# Designing a nanobody against a Brassica RING-type E3 ubiquitin transferase

The target, from a Brassica RING-type E3 ubiquitin transferase: MYRFFFQVPDYLCCNITLEIFRDPVISPSGVTCERAAILEHINKVGKFDPITREKLDPSKLVPNLAIKEAVAAYLERHVWAYKVGS

The starting nanobody, numbered sequentially along its chain: QVQLVESGGGLVQAGDSLRLACAASGIDLDGYIVGWFRQAPGKEREYIARINIGFGYTYYADSVKGRYTISRDNAKNTAYLQMNSLKPEDTANYYCAARKLTKTSGGLEEYDYWGQGTQVTVSS

All structures and binding outcomes here are computed, not measured.

## 1. Mutant G31S, R50H, F55L

In the binder's CDR1, Gly31 grazes target Arg53. In CDR2, Arg50 packs against target Leu18 and hydrogen-bonds to its backbone, while Phe55 rests on target Ile16, His41 and Pro50.

This mutant looks, in prediction, like a much worse binder than the starting design, which remains the template. No reliable pose emerges. Shortening two contacting side chains may remove too much support, but no single edit can be blamed.

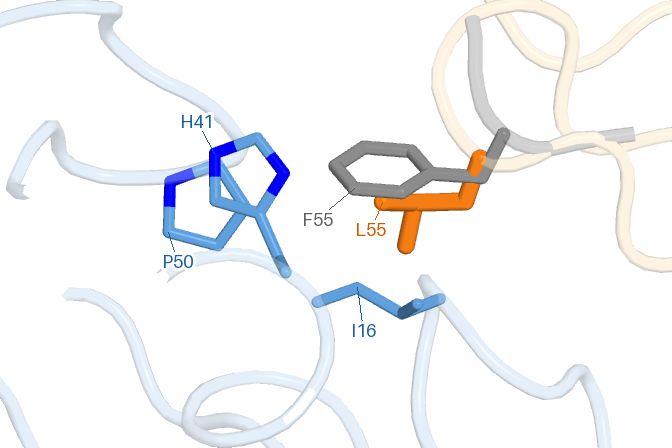
F55L laid onto the template's pose near target Ile16, His41 and Pro50, with the old side chain gray, the new one orange and target residues blue. Each close-up shows one of several predicted models, with close polar atoms joined by dashes; only those that persist from model to model count as bonds in the text.

## 2. Mutant Y59H, L101Q, E109D

The binder's Tyr59 (CDR2) lies against target Leu18. In CDR3, Leu101 packs on target Ile51, and Glu109 has no stable partner.

Predicted binding improves, and this mutant becomes the template. The pose shifts: His59 only brushes target Leu18 and Glu19, and Asp109 grazes target Asp10. Gln101 keeps the Ile51 contact and adds a backbone hydrogen bond to target Asn15.

The binder's Arg99 gains a salt bridge to target Asp10, while its Asp30 loses one to target Arg53 and its Phe55 leaves target His41. The new polar contacts may outweigh these losses, though the edits share the credit.

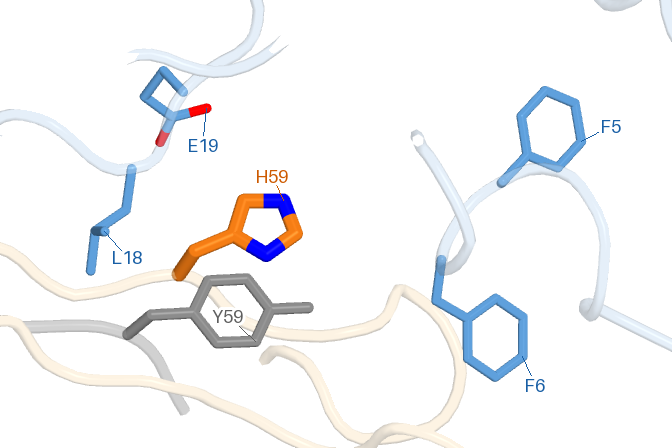
Y59H with target Phe5, Phe6, Leu18 and Glu19.

## 3. Mutant I33T, F55L, Y57R

The binder's Ile33 (CDR1) packs on target Asn15 and Leu18, and Phe55 on target Ile16 and Pro50. Its Tyr57 (CDR2) covers target Ile16 and Thr17 and hydrogen-bonds to target Glu40.

Here the edits sharply lower predicted binding, leaving no dependable pose, and the template stays. This largely nonpolar patch probably favors the original hydrophobic and aromatic side chains, even though arginine could in principle pair with Glu40.

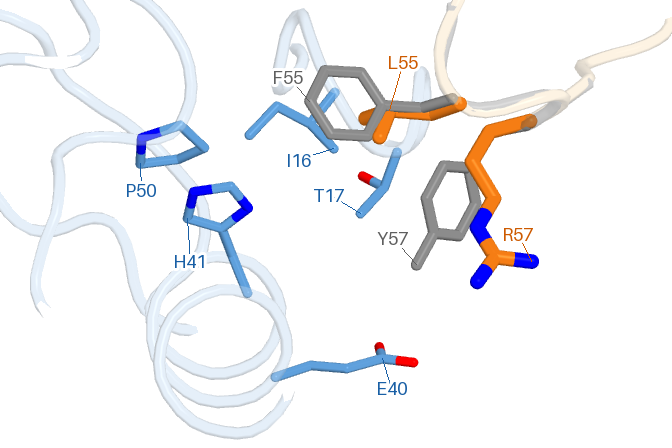
Y57R and F55L laid onto the template's pose, with target Ile16, Thr17, Glu40, His41 and Pro50.

## 4. Mutant H59K, R99Y, S105V

The binder's His59 brushes target Leu18 and Glu19. In CDR3, Arg99 pairs with target Asp10 and hydrogen-bonds to target Asn15, and Ser105 grazes target Tyr11.

These edits are predicted to be detrimental to binding and are dropped. In a shifted pose, Lys59 packs on Leu18 and forms a salt bridge with Glu19, Val105 meets Asp10, and the binder's Asp30 regains target Arg53. Tyr99 keeps the Asn15 bond but has no charge to offer Asp10, and the binder's Arg50 and Asn52 stop packing on Leu18. The new salt bridges apparently do not repay these losses.

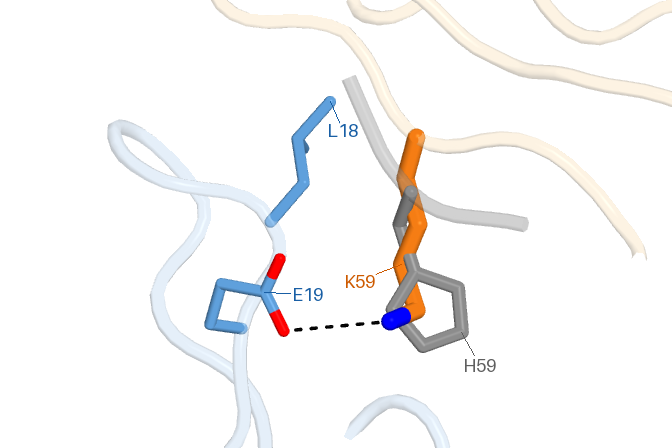
H59K beside target Leu18 and Glu19.

## 5. Mutant D28T, H59Y, T104Q

The binder's Asp28 (CDR1) has no steady partner, His59 lightly touches target Leu18 and Glu19, and Thr104 (CDR3) skims target Asn15.

As far as predicted binding goes, the combination is detrimental, so the template stands. Thr28 also lacks a partner, Tyr59 packs on Glu19, and Gln104 just reaches target Gly30 and Val31. These contacts do not explain the decline.

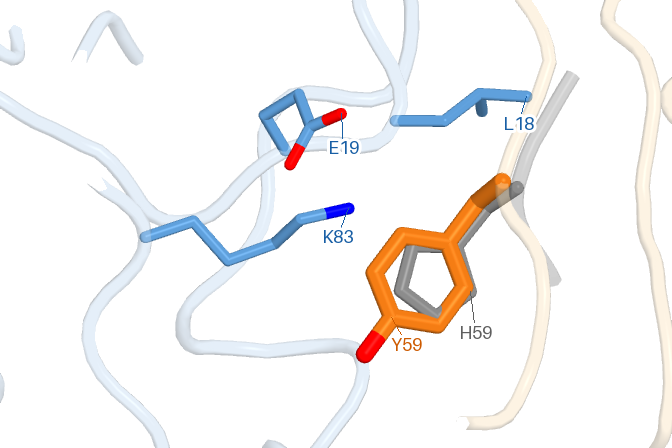
H59Y with target Leu18, Glu19 and Lys83.

## 6. Mutant H59Y, T102S, K103R

The binder's His59 again starts at the edge of target Leu18 and Glu19. In CDR3, Thr102 packs on target Ile51, and the backbone of Lys103 hydrogen-bonds to target Asn15.

The modelled mutant looks like a far worse binder than the template and is set aside. The pose moves, with Tyr59 still making only light contact and Arg103 keeping the backbone bond. Ser102 has little hold on Ile51, but that small change hardly explains so large a drop.

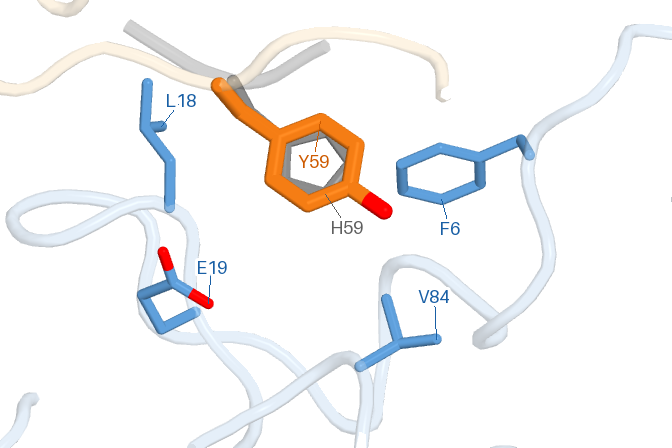
H59Y with target Phe6, Leu18, Glu19 and Val84.

## 7. Mutant S105A

This edit removes the hydroxyl from the binder's Ser105, which grazes target Tyr11.

Predicted binding holds about level, and the template keeps its serine. The pose shifts and Ala105 has no lasting contact, suggesting that the serine contributes little here.

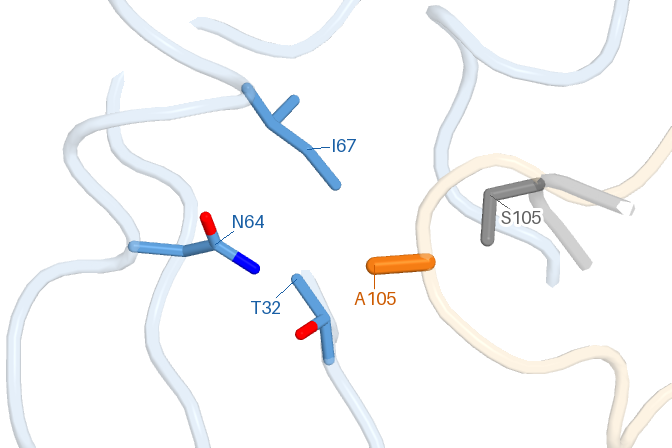
S105A, with the old binder laid onto the new pose, and target Thr32, Asn64 and Ile67.

## 8. Mutant T102A, T104N, G107P

All three edits fall in CDR3. Thr102 packs on target Ile51, Thr104 skims target Asn15, and Gly107 has no steady partner.

Here the edits raise predicted binding, and all pass into the template. In the shifted pose, Ala102 only brushes target Val31 and Ile51, but Asn104 hydrogen-bonds to the backbone of target Gly30 and Thr32. Pro107 packs on target Tyr11, and the binder's Ser105 settles against target Asp10 and Tyr11.

An amide suits the exposed backbone of a strand, and proline may stiffen the loop while offering its ring to tyrosine. Their separate contributions are unknown.

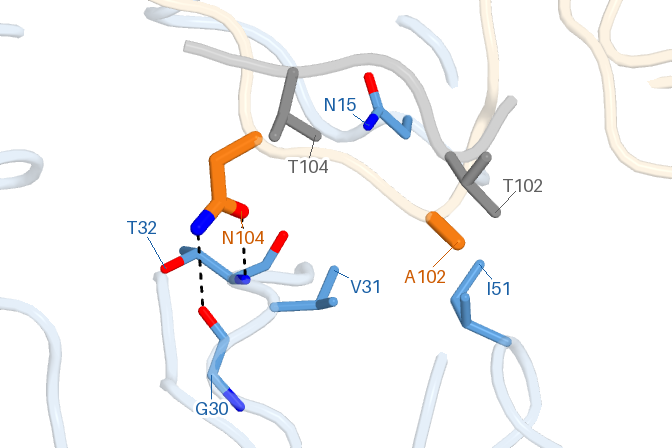
T104N and T102A with target Asn15, Gly30, Val31, Thr32 and Ile51.

## 9. Mutant R99F

The binder's Arg99 now packs against target Asp10 as well as forming a salt bridge with it, and hydrogen-bonds to target Asn15.

Applied to this binder, R99F is predicted to be highly detrimental, so arginine stays. Phe99 merely grazes Asn15. The binder's Asn104 also loses its bond to target Thr32, and its Ser105 leaves Asp10. Like tyrosine in mutant 4, phenylalanine cannot pair with a carboxylate, and that pairing probably helps position the loop.

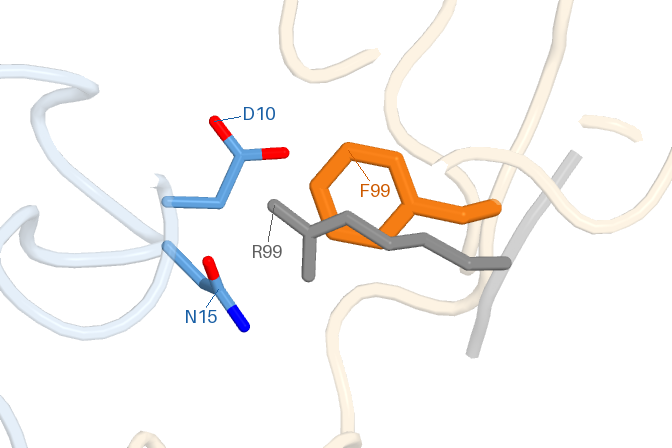
R99F with target Asp10 and Asn15.

## 10. Mutant S105A

The same edit returns in a new setting, since the binder's Ser105 now packs on target Asp10 and Tyr11.

For predicted binding, S105A is essentially neutral, and the template is unchanged. Ala105 keeps both contacts, so a small side chain seems sufficient, with or without a hydroxyl.

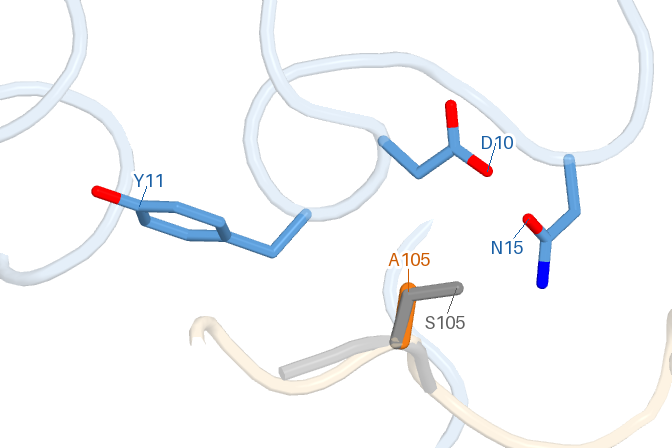
S105A with target Asp10, Tyr11 and Asn15.

## 11. Mutant R50N

In the current template, the binder's Arg50 forms a salt bridge with target Asp10, besides packing on target Leu18 and bonding to its backbone.

The R50N mutant looks like a much worse binder in prediction and is discarded. No reliable pose is found. Asparagine probably lacks the reach and charge to link these two sites, a reading that also fits histidine in mutant 1.

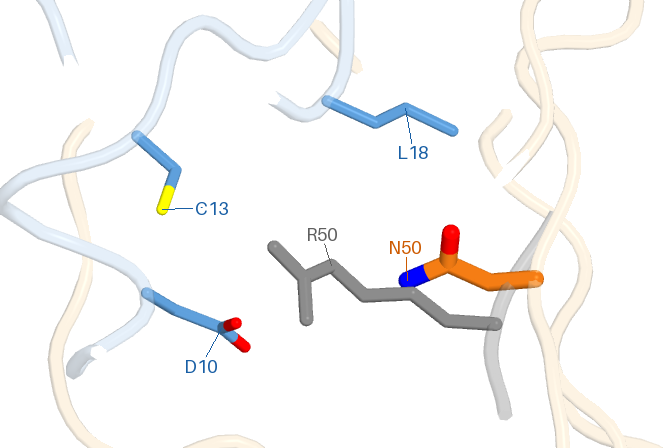
R50N with target Asp10, Cys13 and Leu18.

## 12. Mutant Y111D

The binder's Tyr111, late in CDR3, makes only glancing contact with target Asp10.

Predicted binding worsens greatly, and tyrosine is retained. The pose shifts and Asp111 has no steady partner. The binder's Arg99 and Ser105 stop packing on Asp10, and Arg99 loses its bond to target Asn15. The ring may brace the loop, or the added negative charge may be unwelcome near Asp10.

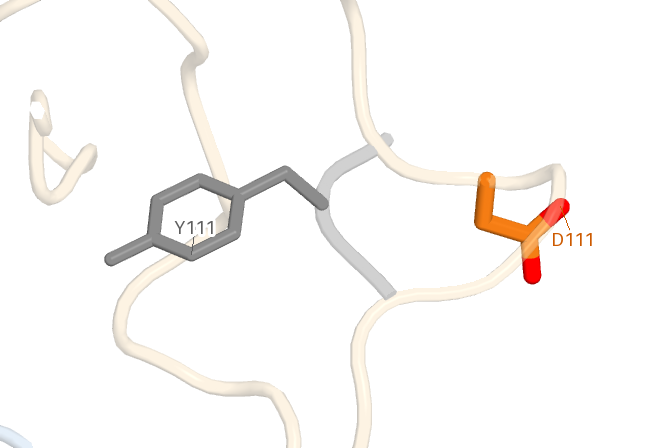
Y111D, with the old binder laid onto the new pose and no target residue close enough to draw.

## 13. Mutant G106V

The binder's Gly106, in CDR3, lightly touches target Tyr11.

Here G106V steeply lowers predicted binding and is not kept. Val106 touches Tyr11 just as lightly, while the binder's Arg99 stops packing on target Asp10. The contacts explain little; perhaps the loop needs a backbone shape that glycine adopts easily and branched valine resists.

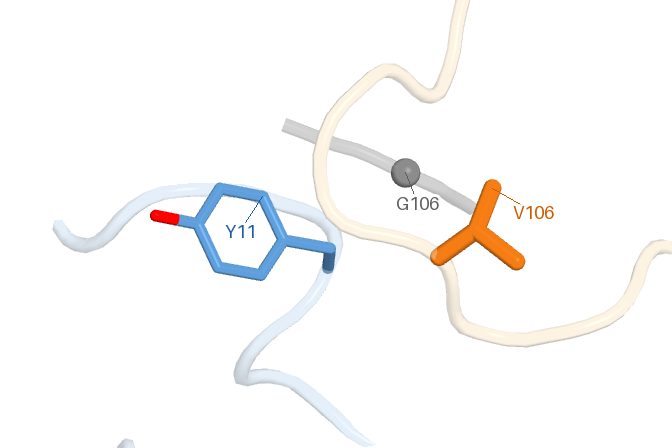
G106V beside target Tyr11.

## 14. Mutant R50I, K100D, P107W

The binder's Arg50 links target Asp10 and Leu18. In CDR3, Lys100 grazes target Asn15 and Pro107 rests on target Tyr11.

These edits are predicted to be strongly detrimental, and the template stands. Ile50 keeps only the Leu18 packing, and Asp100 has no stable contact. Trp107 packs on target Asp10, Cys13 and Leu18, with backbone bonds to Asp10 and Asn15.

The binder's His59, Ser105 and Leu108 also gain contacts, but its Ile33 and Tyr57 lose packing on Leu18, and its Arg99 loses packing on Asp10. The new contacts seemingly cannot replace these and Arg50's polar bonds.

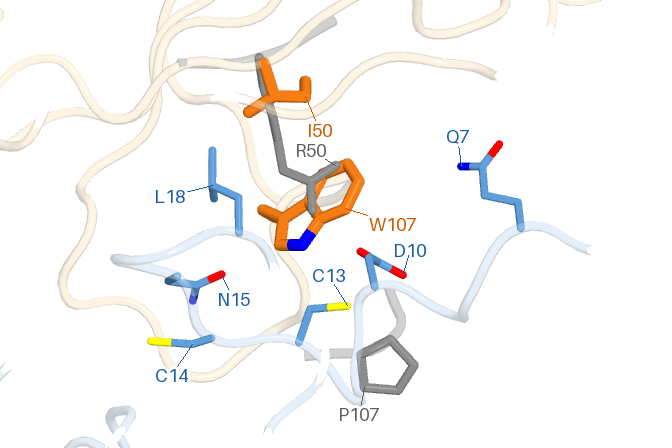
P107W and R50I, with the old binder laid onto the new pose, and target Gln7, Asp10, Cys13, Cys14, Asn15 and Leu18.

## 15. Mutant H59Y, Q101I, N104Q

The binder's His59 brushes target Gln7, Leu18 and Glu19. Its Gln101 packs on target Ile51 and bonds through its backbone to target Asn15, while its Asn104 bonds to the backbone of target Gly30 and Thr32.

As far as predicted binding goes, this set is very detrimental and is dropped. Tyr59 packs on Leu18 and Ile101 preserves both glutamine contacts, but Gln104 only skims the strand, and the binder's Arg99 stops packing on target Asp10. The longer amide may overshoot the hydrogen-bonding geometry, as it may in mutant 5. Both mutants also carry H59Y, however, so the cause is uncertain.

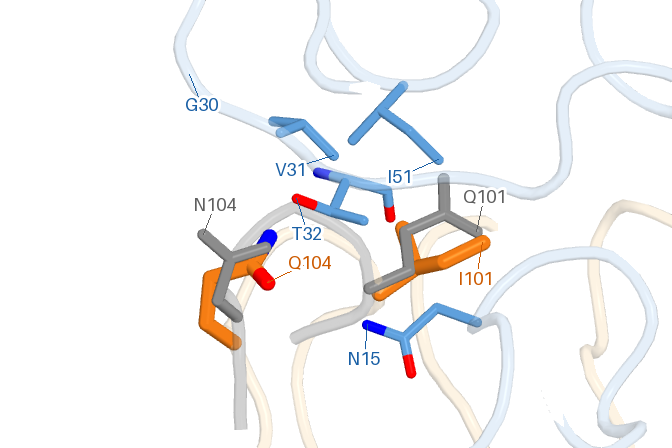
N104Q and Q101I with target Asn15, Gly30, Val31, Thr32 and Ile51.

## 16. Mutant K100S

The binder's Lys100 makes only slight contact with target Asn15.

The K100S mutant looks like a better binder in prediction and becomes the template. Ser100 grazes Asn15 too, and the binder's Tyr57 stops packing on target Leu18, so the contacts do not explain the gain. A small, uncharged residue may simply suit this part of the loop.

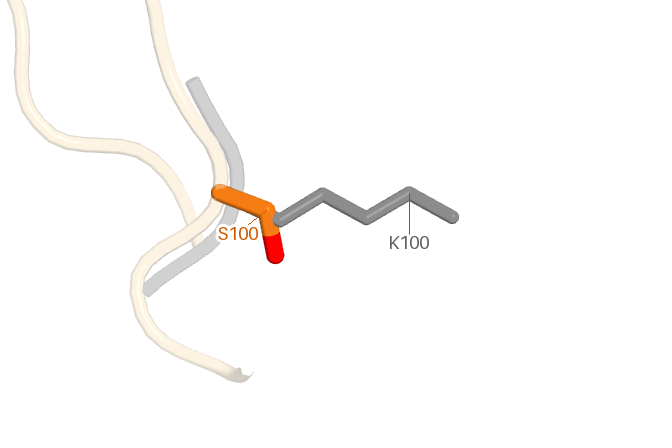
K100S, with no target residue close enough to draw.

## What this target wants

Mutant 16 is the best design, carrying Y59H, K100S, L101Q, T102A, T104N, G107P and E109D. It is predicted to bind far better than the starting nanobody, with a confidently modelled interface.

Its sequence: QVQLVESGGGLVQAGDSLRLACAASGIDLDGYIVGWFRQAPGKEREYIARINIGFGYTHYADSVKGRYTISRDNAKNTAYLQMNSLKPEDTANYYCAARSQAKNSGPLDEYDYWGQGTQVTVSS

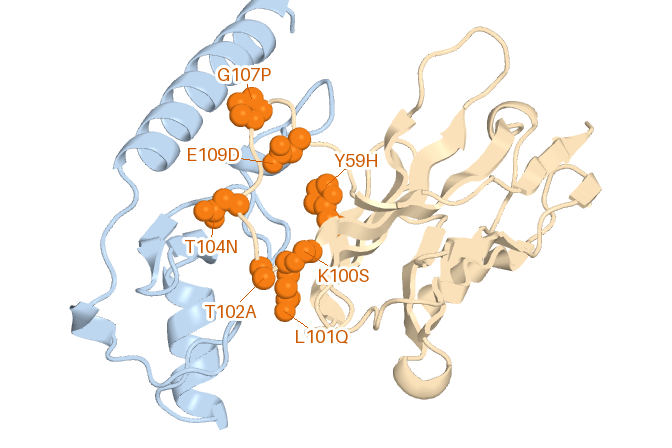
The whole final complex, with the target pale blue, the binder pale orange and side chains that differ from the start as orange spheres.

The predictions favor arginine at binder positions 50 and 99. Both pair with target Asp10, while Arg50 also holds target Leu18 and Arg99 bonds to target Asn15. Further hydrogen bonds to Asn15 come from the binder's Asn52 and its backbone at 101 and 103.

Around this polar center, the favored design keeps the binder's hydrophobic Ile33 on target Leu18 and its aromatic Phe55 and Tyr57 around target Ile16. Its framework Tyr47 packs on target Gln7. In CDR3, it places a short amide at 104 against the target's strand, and serine or alanine at 105 and proline at 107 against target Tyr11. Small, neutral serine is preferred to lysine at 100. Support for positions 33, 55, 57, 104 and 107 comes only from combined edits.

The predictions argue against replacing either arginine, putting valine in place of the binder's Gly106, or exchanging its Tyr111 for an acid. Those last two residues hardly touch the target, yet appear to support the loop that does.